Biochemist: The target is a non-specific serine/threonine protein kinase from Planctomycetota, possibly a single domain of it: MTRVYLARPAEAENSPGSYAVKSLKREWWNEPNAIEMQRREAWVGQRVHSPHVAAVLSAGLTAPPYYTVMPRLEGKTAAELLASGAKPALPVALWIARQAAQGLDAIWRTVGMIHGDVKPANLMVGPDGHTTLLDLGFCQSPRDSKSWAERPVVGTLRYLAPERVTSAMTIDIRSDLYSLGVTLYELIAGRPPHDGDTPAALIHQHRSQRPECIRSVAPHTPKPVASLIHRLMAKDPLRRPATPEEVVNELAPLEIECFGLR

The starting design is this 88-residue minibinder: MSEKLEKFKKVLRSLKDEVSEEEIEKAIELVEEILSSSGSFNAWSFSSSSISGERKPHFEEFLDELDSMSDEQIKKYAKAFIKYAKSK

Structural biologist: Every structure and every shift in binding here is a computational prediction, with no measurement to confirm it.

Biochemist: Could changing the binder's Tyr84 to Phe cost it some grip on the target?

Structural biologist: Yes, the predicted grip loosens greatly. Tyr84, in the binder's fourth helix, rests against the target's Phe259 and Gly260. Phe removes only the hydroxyl, yet the variant has no reliable placement on the target. The tyrosine shows no hydrogen bond to the target, so the contacts don't explain the loss. The starting design remains the current lead.

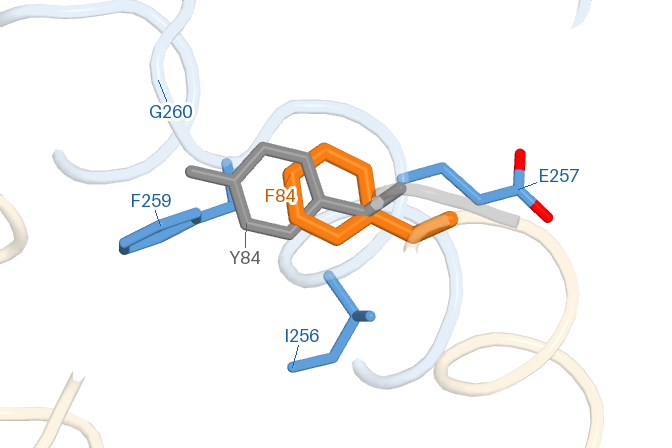
Tyr84 to Phe near the target's Phe259 and Gly260, with the old side chain gray, the new one orange and target residues blue. In every panel, a dashed line is a polar contact in that particular model; some don't hold up in repeat predictions, and the text doesn't count them.

Biochemist: Does His58 to Phe hurt binding?

Structural biologist: Yes, it is predicted to hurt badly. His58, in the binder's third helix, lies against the target's Pro91, Trp95 and Phe259 and hydrogen-bonds to its Glu255. The variant finds no convincing binding position. Phe offers a ring but no hydrogen-bond donor, which may leave that glutamate without a partner. The change is dropped.

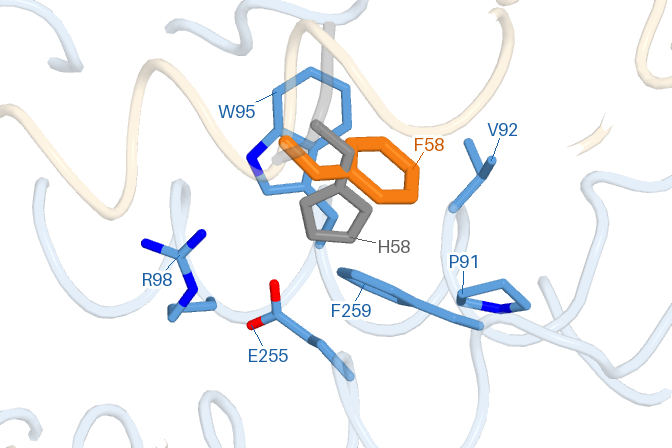
His58 to Phe among the target's Pro91, Trp95, Glu255 and Phe259.

Biochemist: Do Ala43 to Ser and Phe59 to Tyr together strengthen binding?

Structural biologist: No, predicted binding gets much weaker. The binder's Ala43, in a loop, makes a backbone-to-backbone hydrogen bond with the target's Pro127, while its Phe59, in the third helix, touches the target's Phe259. Each change adds a hydroxyl that could be costly to bury, but the variant's placement is too uncertain to trace, and neither can be blamed alone. Both are discarded.

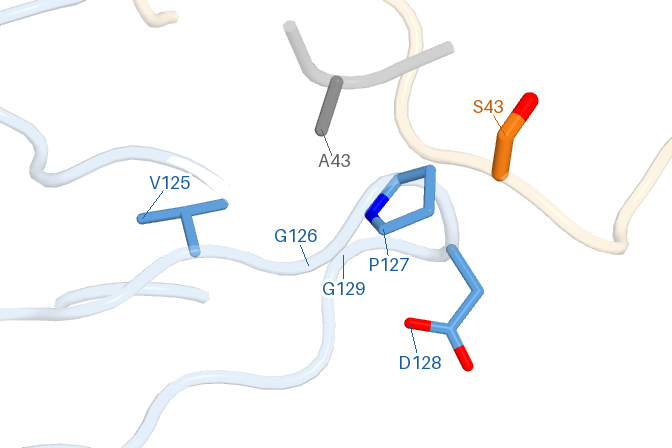
Ala43 to Ser near the target's Pro127, with the variant laid onto the earlier design's pose.

Biochemist: With Ala80 to Glu, would you call the result a stronger or weaker binder?

Structural biologist: Far weaker, by prediction. Ala80, in the binder's fourth helix, nestles against the target's Pro253, Ile256 and Glu257. The variant has no dependable fit. A larger, negative side chain probably crowds that spot and repels the target's glutamate, so alanine stays.

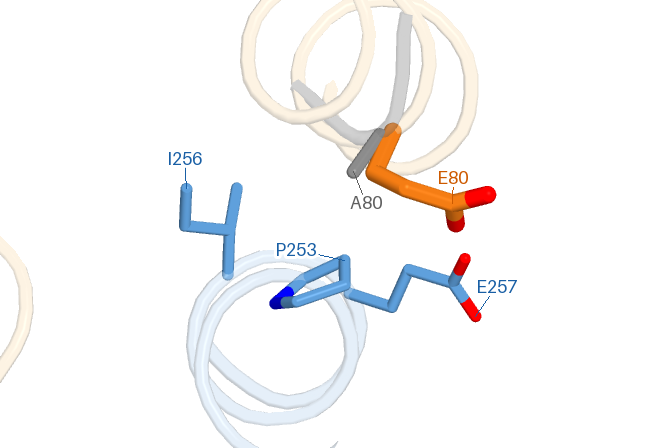
Ala80 to Glu beside the target's Pro253, Ile256 and Glu257, with the variant laid onto the earlier design's pose.

Biochemist: Would Phe46 to Gln strengthen the binder's grip?

Structural biologist: Yes, it strengthens predicted binding. The binder's loop residue Phe46 covers the target's Leu81, Ala86, Lys87 and Pro88, whereas Gln46 holds no lasting contact. The binder's Trp44 takes over the last three, though it leaves the target's Gly75 and Gly126, and the binder's Ala43 loses its backbone hydrogen bond. Removing one ring may let the larger one settle into that patch. This becomes the current lead.

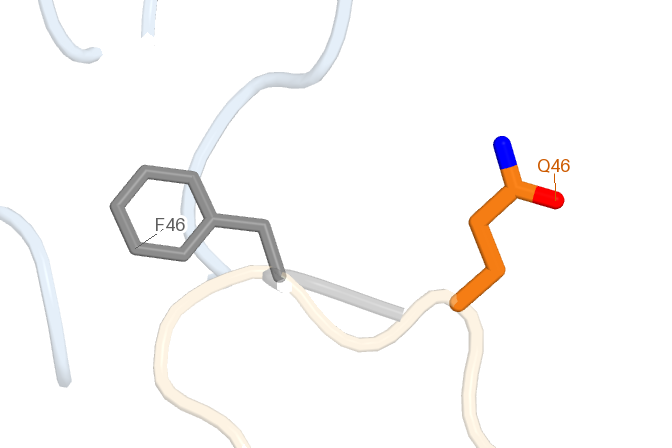
Phe46 to Gln, with the old binder laid onto the new pose and no target residue near enough to draw.

Biochemist: What's the likely effect of Glu54 to Phe?

Structural biologist: Likely a large loss in binding. Glu54, in the binder's third helix, forms a salt bridge with the target's Arg262. Phe gives that up to lie against the target's Ile256 and Phe259, while the binder's Phe41 slips off the target's Pro127 and Gly129. In this setting the new packing apparently fails to repay those losses, and the current lead stands.

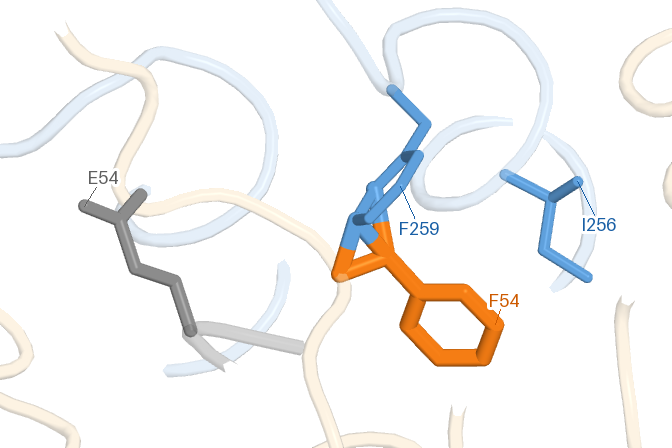
Glu54 to Phe near the target's Ile256 and Phe259, with the old binder laid onto the new pose.

Biochemist: Could Pro57 to Lys loosen the binder's hold?

Structural biologist: No, the modelled hold tightens. Pro57, in the binder's third helix, only grazes the target's Trp95 and Asp128, while Lys lies against that aspartate. The binder shifts, restoring its Ala43 backbone hydrogen bond and rearranging the contacts of its Phe41 and Trp44. A positive side chain plausibly suits the acidic neighbour, and removing proline may also steady the helix. Lys57 is carried forward.

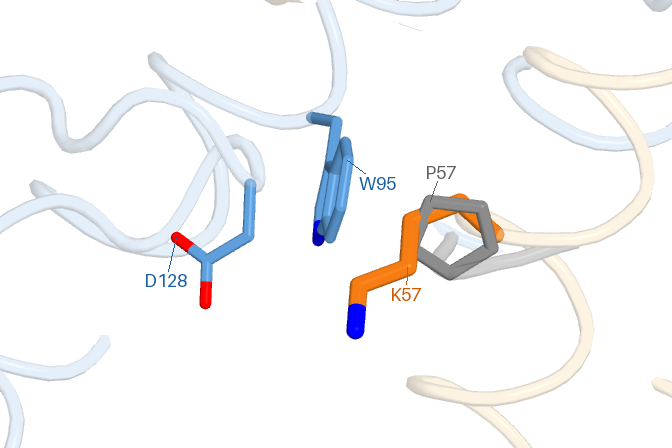
Pro57 to Lys beside the target's Trp95 and Asp128.

Biochemist: Do His58 to Arg and Tyr77 to Trp hurt binding?

Structural biologist: Yes, together they hurt predicted binding. The binder's Arg58 replaces the hydrogen bond to the target's Glu255 with a salt bridge, but loses the target's Pro91 and approaches its positively charged Arg98. In the binder's fourth helix, Trp77 keeps tyrosine's contact with the target's Ile256 and adds its Ala252. Charge repulsion could be the problem, although the pairing prevents a firm attribution. Neither change is kept.

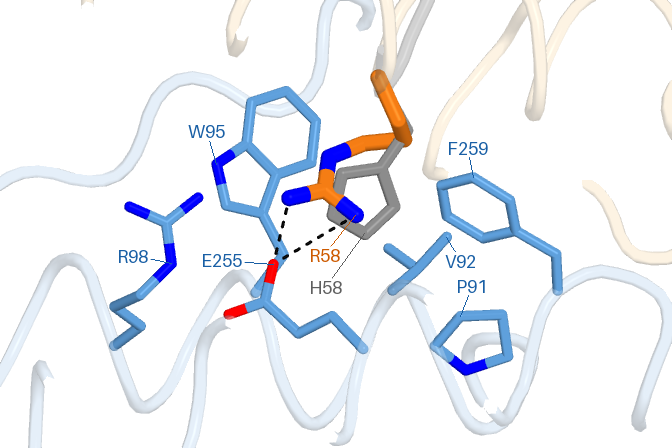
His58 to Arg among the target's Trp95, Arg98, Glu255 and Phe259.

Biochemist: Does Ser48 to Glu strengthen binding?

Structural biologist: Yes, computed binding improves. Neither side chain at this position in the binder's third helix keeps a consistent contact with the target. Elsewhere, the binder's Phe59 gains the target's Phe259, while its Gln46 loses a hydrogen bond to the target's Arg262. The contacts offer no clear explanation, but Glu48 joins the current lead.

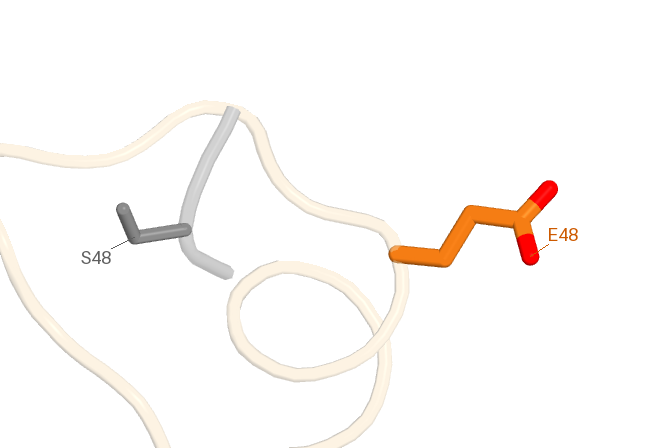
Ser48 to Glu, with the old binder laid onto the new pose and no target residue within drawing range.

Biochemist: Would Lys57 to Arg make a stronger or weaker binder?

Structural biologist: Neither; the prediction is comparable to before. The binder's Arg57 still lies against the target's Asp128 and adds a hydrogen bond to its backbone. The binder's Glu61 also gains a salt bridge with the target's Arg98. These extras bring no net benefit, suggesting that either long, positive side chain serves. Lysine stays.

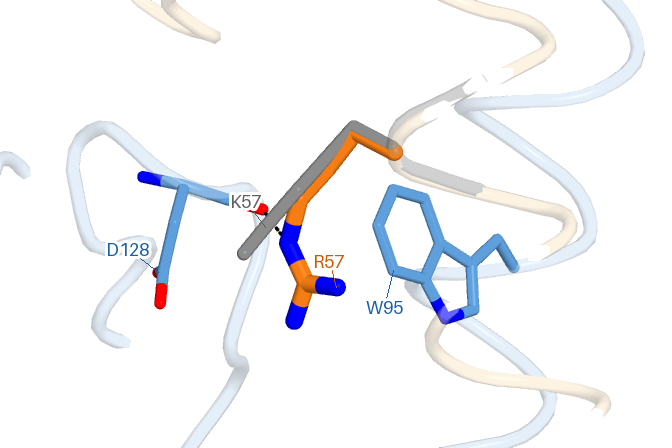
Lys57 to Arg beside the target's Trp95 and Asp128.

Biochemist: Would Ile51 to Trp tighten the grip?

Structural biologist: No, it sharply weakens the predicted grip. At this position in the binder's third helix, both side chains touch only the target's Arg262. The binder's Phe41 gains contacts, but its Phe59 loses the target's Phe259. The rigid, bulky ring may disturb the fit without reaching anything new, though that is uncertain. The change is set aside.

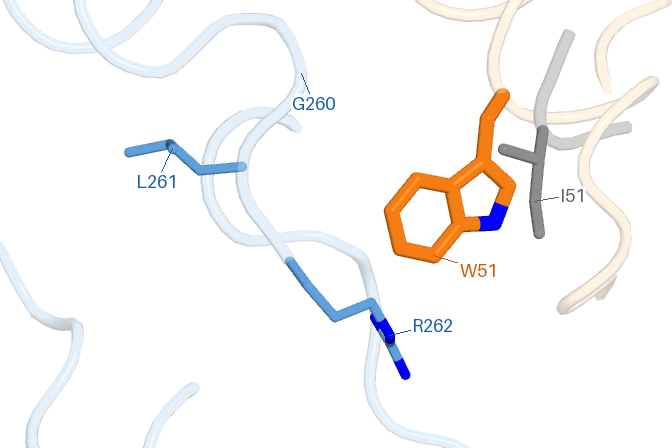
Ile51 to Trp near the target's Gly260, Leu261 and Arg262.

Biochemist: What should we expect from Glu54 to Phe together with His58 to Trp?

Structural biologist: Likely a gain in binding. The binder's Phe54 again gives up the salt bridge with the target's Arg262, but now spreads across its Pro91, Val92, Trp95 and Phe259. The binder's Trp58 leaves the target's Pro91 and Trp95, lies against its Ile256 and Phe259, and preserves the hydrogen bond to its Glu255. Unlike Phe, Trp has a ring NH to donate.

The two rings may share this hydrophobic surface well, which could explain why Phe54 fares differently here. However, the binder's positions 48 and 57 have also changed since that earlier variant, so Trp58 can't take sole credit. Both changes enter the current lead.

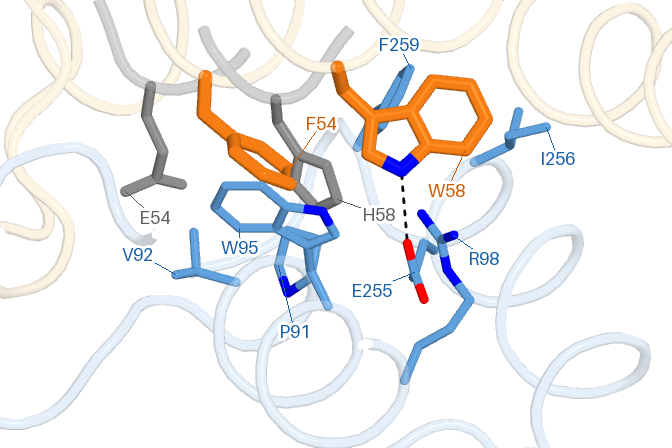
Glu54 to Phe and His58 to Trp among the target's Pro91, Val92, Trp95, Glu255, Ile256 and Phe259.

Biochemist: Could Ala43 to Pro and Ile51 to Met cost the binder some grip?

Structural biologist: No, the grip is predicted to tighten. The binder's Pro43 trades the backbone hydrogen bond for packing against the target's Val125, Pro127 and Gly129. Its Met51 keeps isoleucine's current contacts, the target's Ala89 and Arg262, and extends to its Pro91 and Val92. Proline may stiffen the loop, and flexible methionine may reach where tryptophan could not. Their contributions can't be separated, and both are kept.

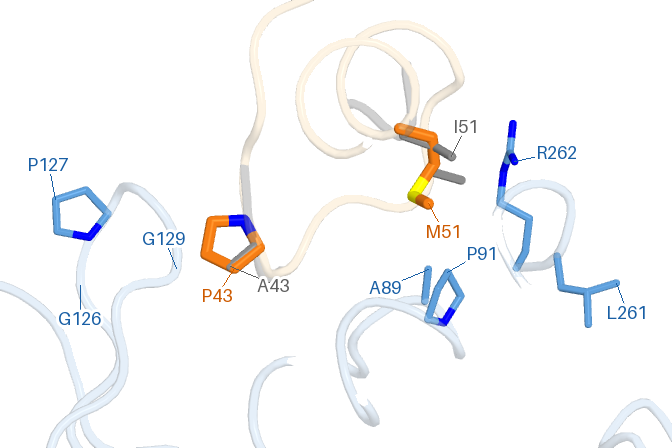
Ala43 to Pro and Ile51 to Met near the target's Ala89, Pro91, Pro127, Gly129 and Arg262.

Biochemist: Does Ser47 to Ala hurt binding?

Structural biologist: No, predicted binding is essentially unchanged. Either residue in this binder loop merely brushes the target's Arg262, so the hydroxyl seems to matter little. The binder's Met51 loses the target's Pro91 without apparent cost. Serine stays.

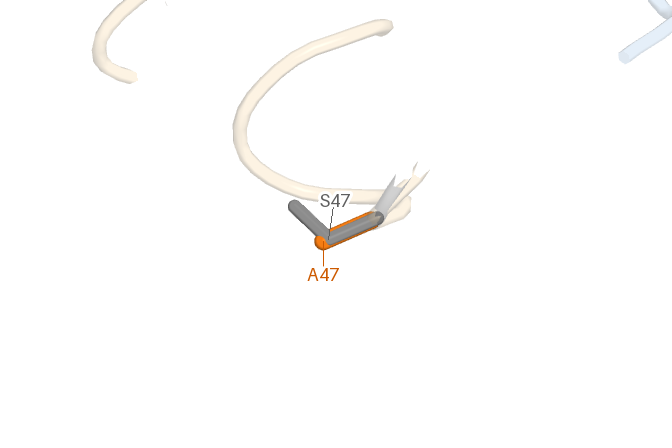
Ser47 to Ala, with no target residue close enough to show.

Biochemist: Does Arg55 to Tyr strengthen binding?

Structural biologist: No, modelled binding gets weaker. Arg55, in the binder's third helix, lies against the target's Phe259 and hydrogen-bonds to its backbone, despite the like charge of the target's Arg262 nearby. Tyr keeps the packing but bonds to the backbone of the target's Gly260 instead. The binder's Gln46 and Glu48 lose a hydrogen bond and a salt bridge, respectively, with the target's Arg262, which may outweigh any relief from repulsion. Arginine stays.

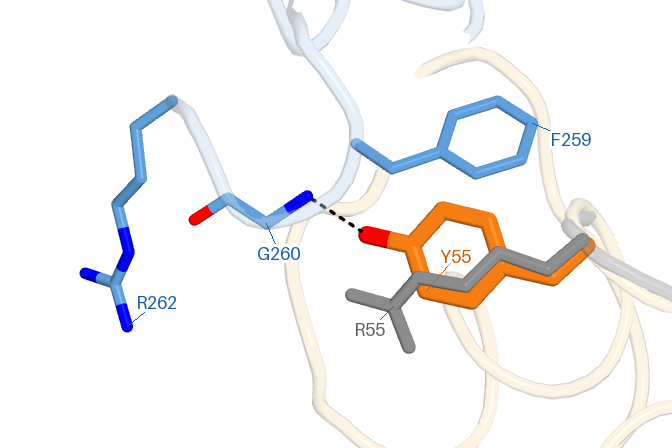
Arg55 to Tyr near the target's Phe259, Gly260 and Arg262.

Biochemist: Which design is best overall?

Structural biologist: The one carrying Ala43 to Pro, Phe46 to Gln, Ser48 to Glu, Ile51 to Met, Glu54 to Phe, Pro57 to Lys and His58 to Trp. It is predicted to bind far better than the start, with a confidently modelled interface. Its sequence is: MSEKLEKFKKVLRSLKDEVSEEEIEKAIELVEEILSSSGSFNPWSQSESSMSGFRKKWFEEFLDELDSMSDEQIKKYAKAFIKYAKSK

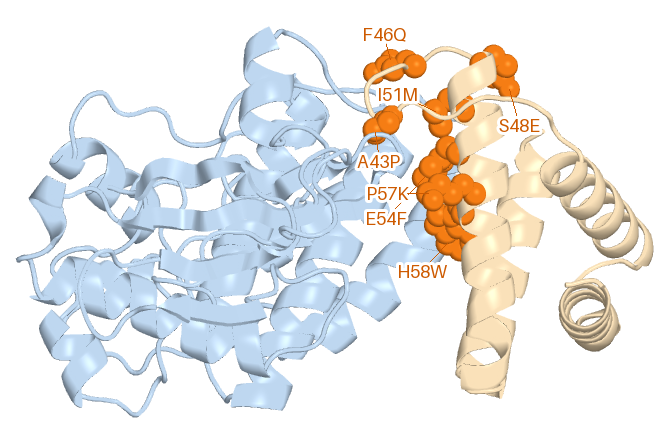
The final complex, with the target pale blue, the binder pale orange and side chains that differ from the start as orange spheres.

Biochemist: So what does this target want from a binder?

Structural biologist: The predictions favor hydrophobic cover for the target's Pro91, Val92, Trp95, Ile256 and Phe259, supplied by the binder's Phe41, flexible Met51, and Phe54 paired with Trp58, which also hydrogen-bonds to the target's Glu255. In the binder's loop, they favor Pro43 against the target's Pro127 and Trp44 over its Leu81 and Pro88, with Gln46 leaving room. The binder's fourth helix contributes aromatic Tyr77, Phe81 and Tyr84, with small Ala80, around the target's Ile256.

Around that core, they favor complementary charges: the binder's Lys57, or arginine there, by the target's Asp128, its Lys83 by the target's Glu257, and its Glu48, which ends up paired with the target's Arg262.

On the binder, they argue against Glu at 80, Trp at 51, Tyr at 55, Phe at 58 or 84, and Phe54 without the accompanying changes. Ser43 with Tyr59 and Arg58 with Trp77 are disfavored only as pairs.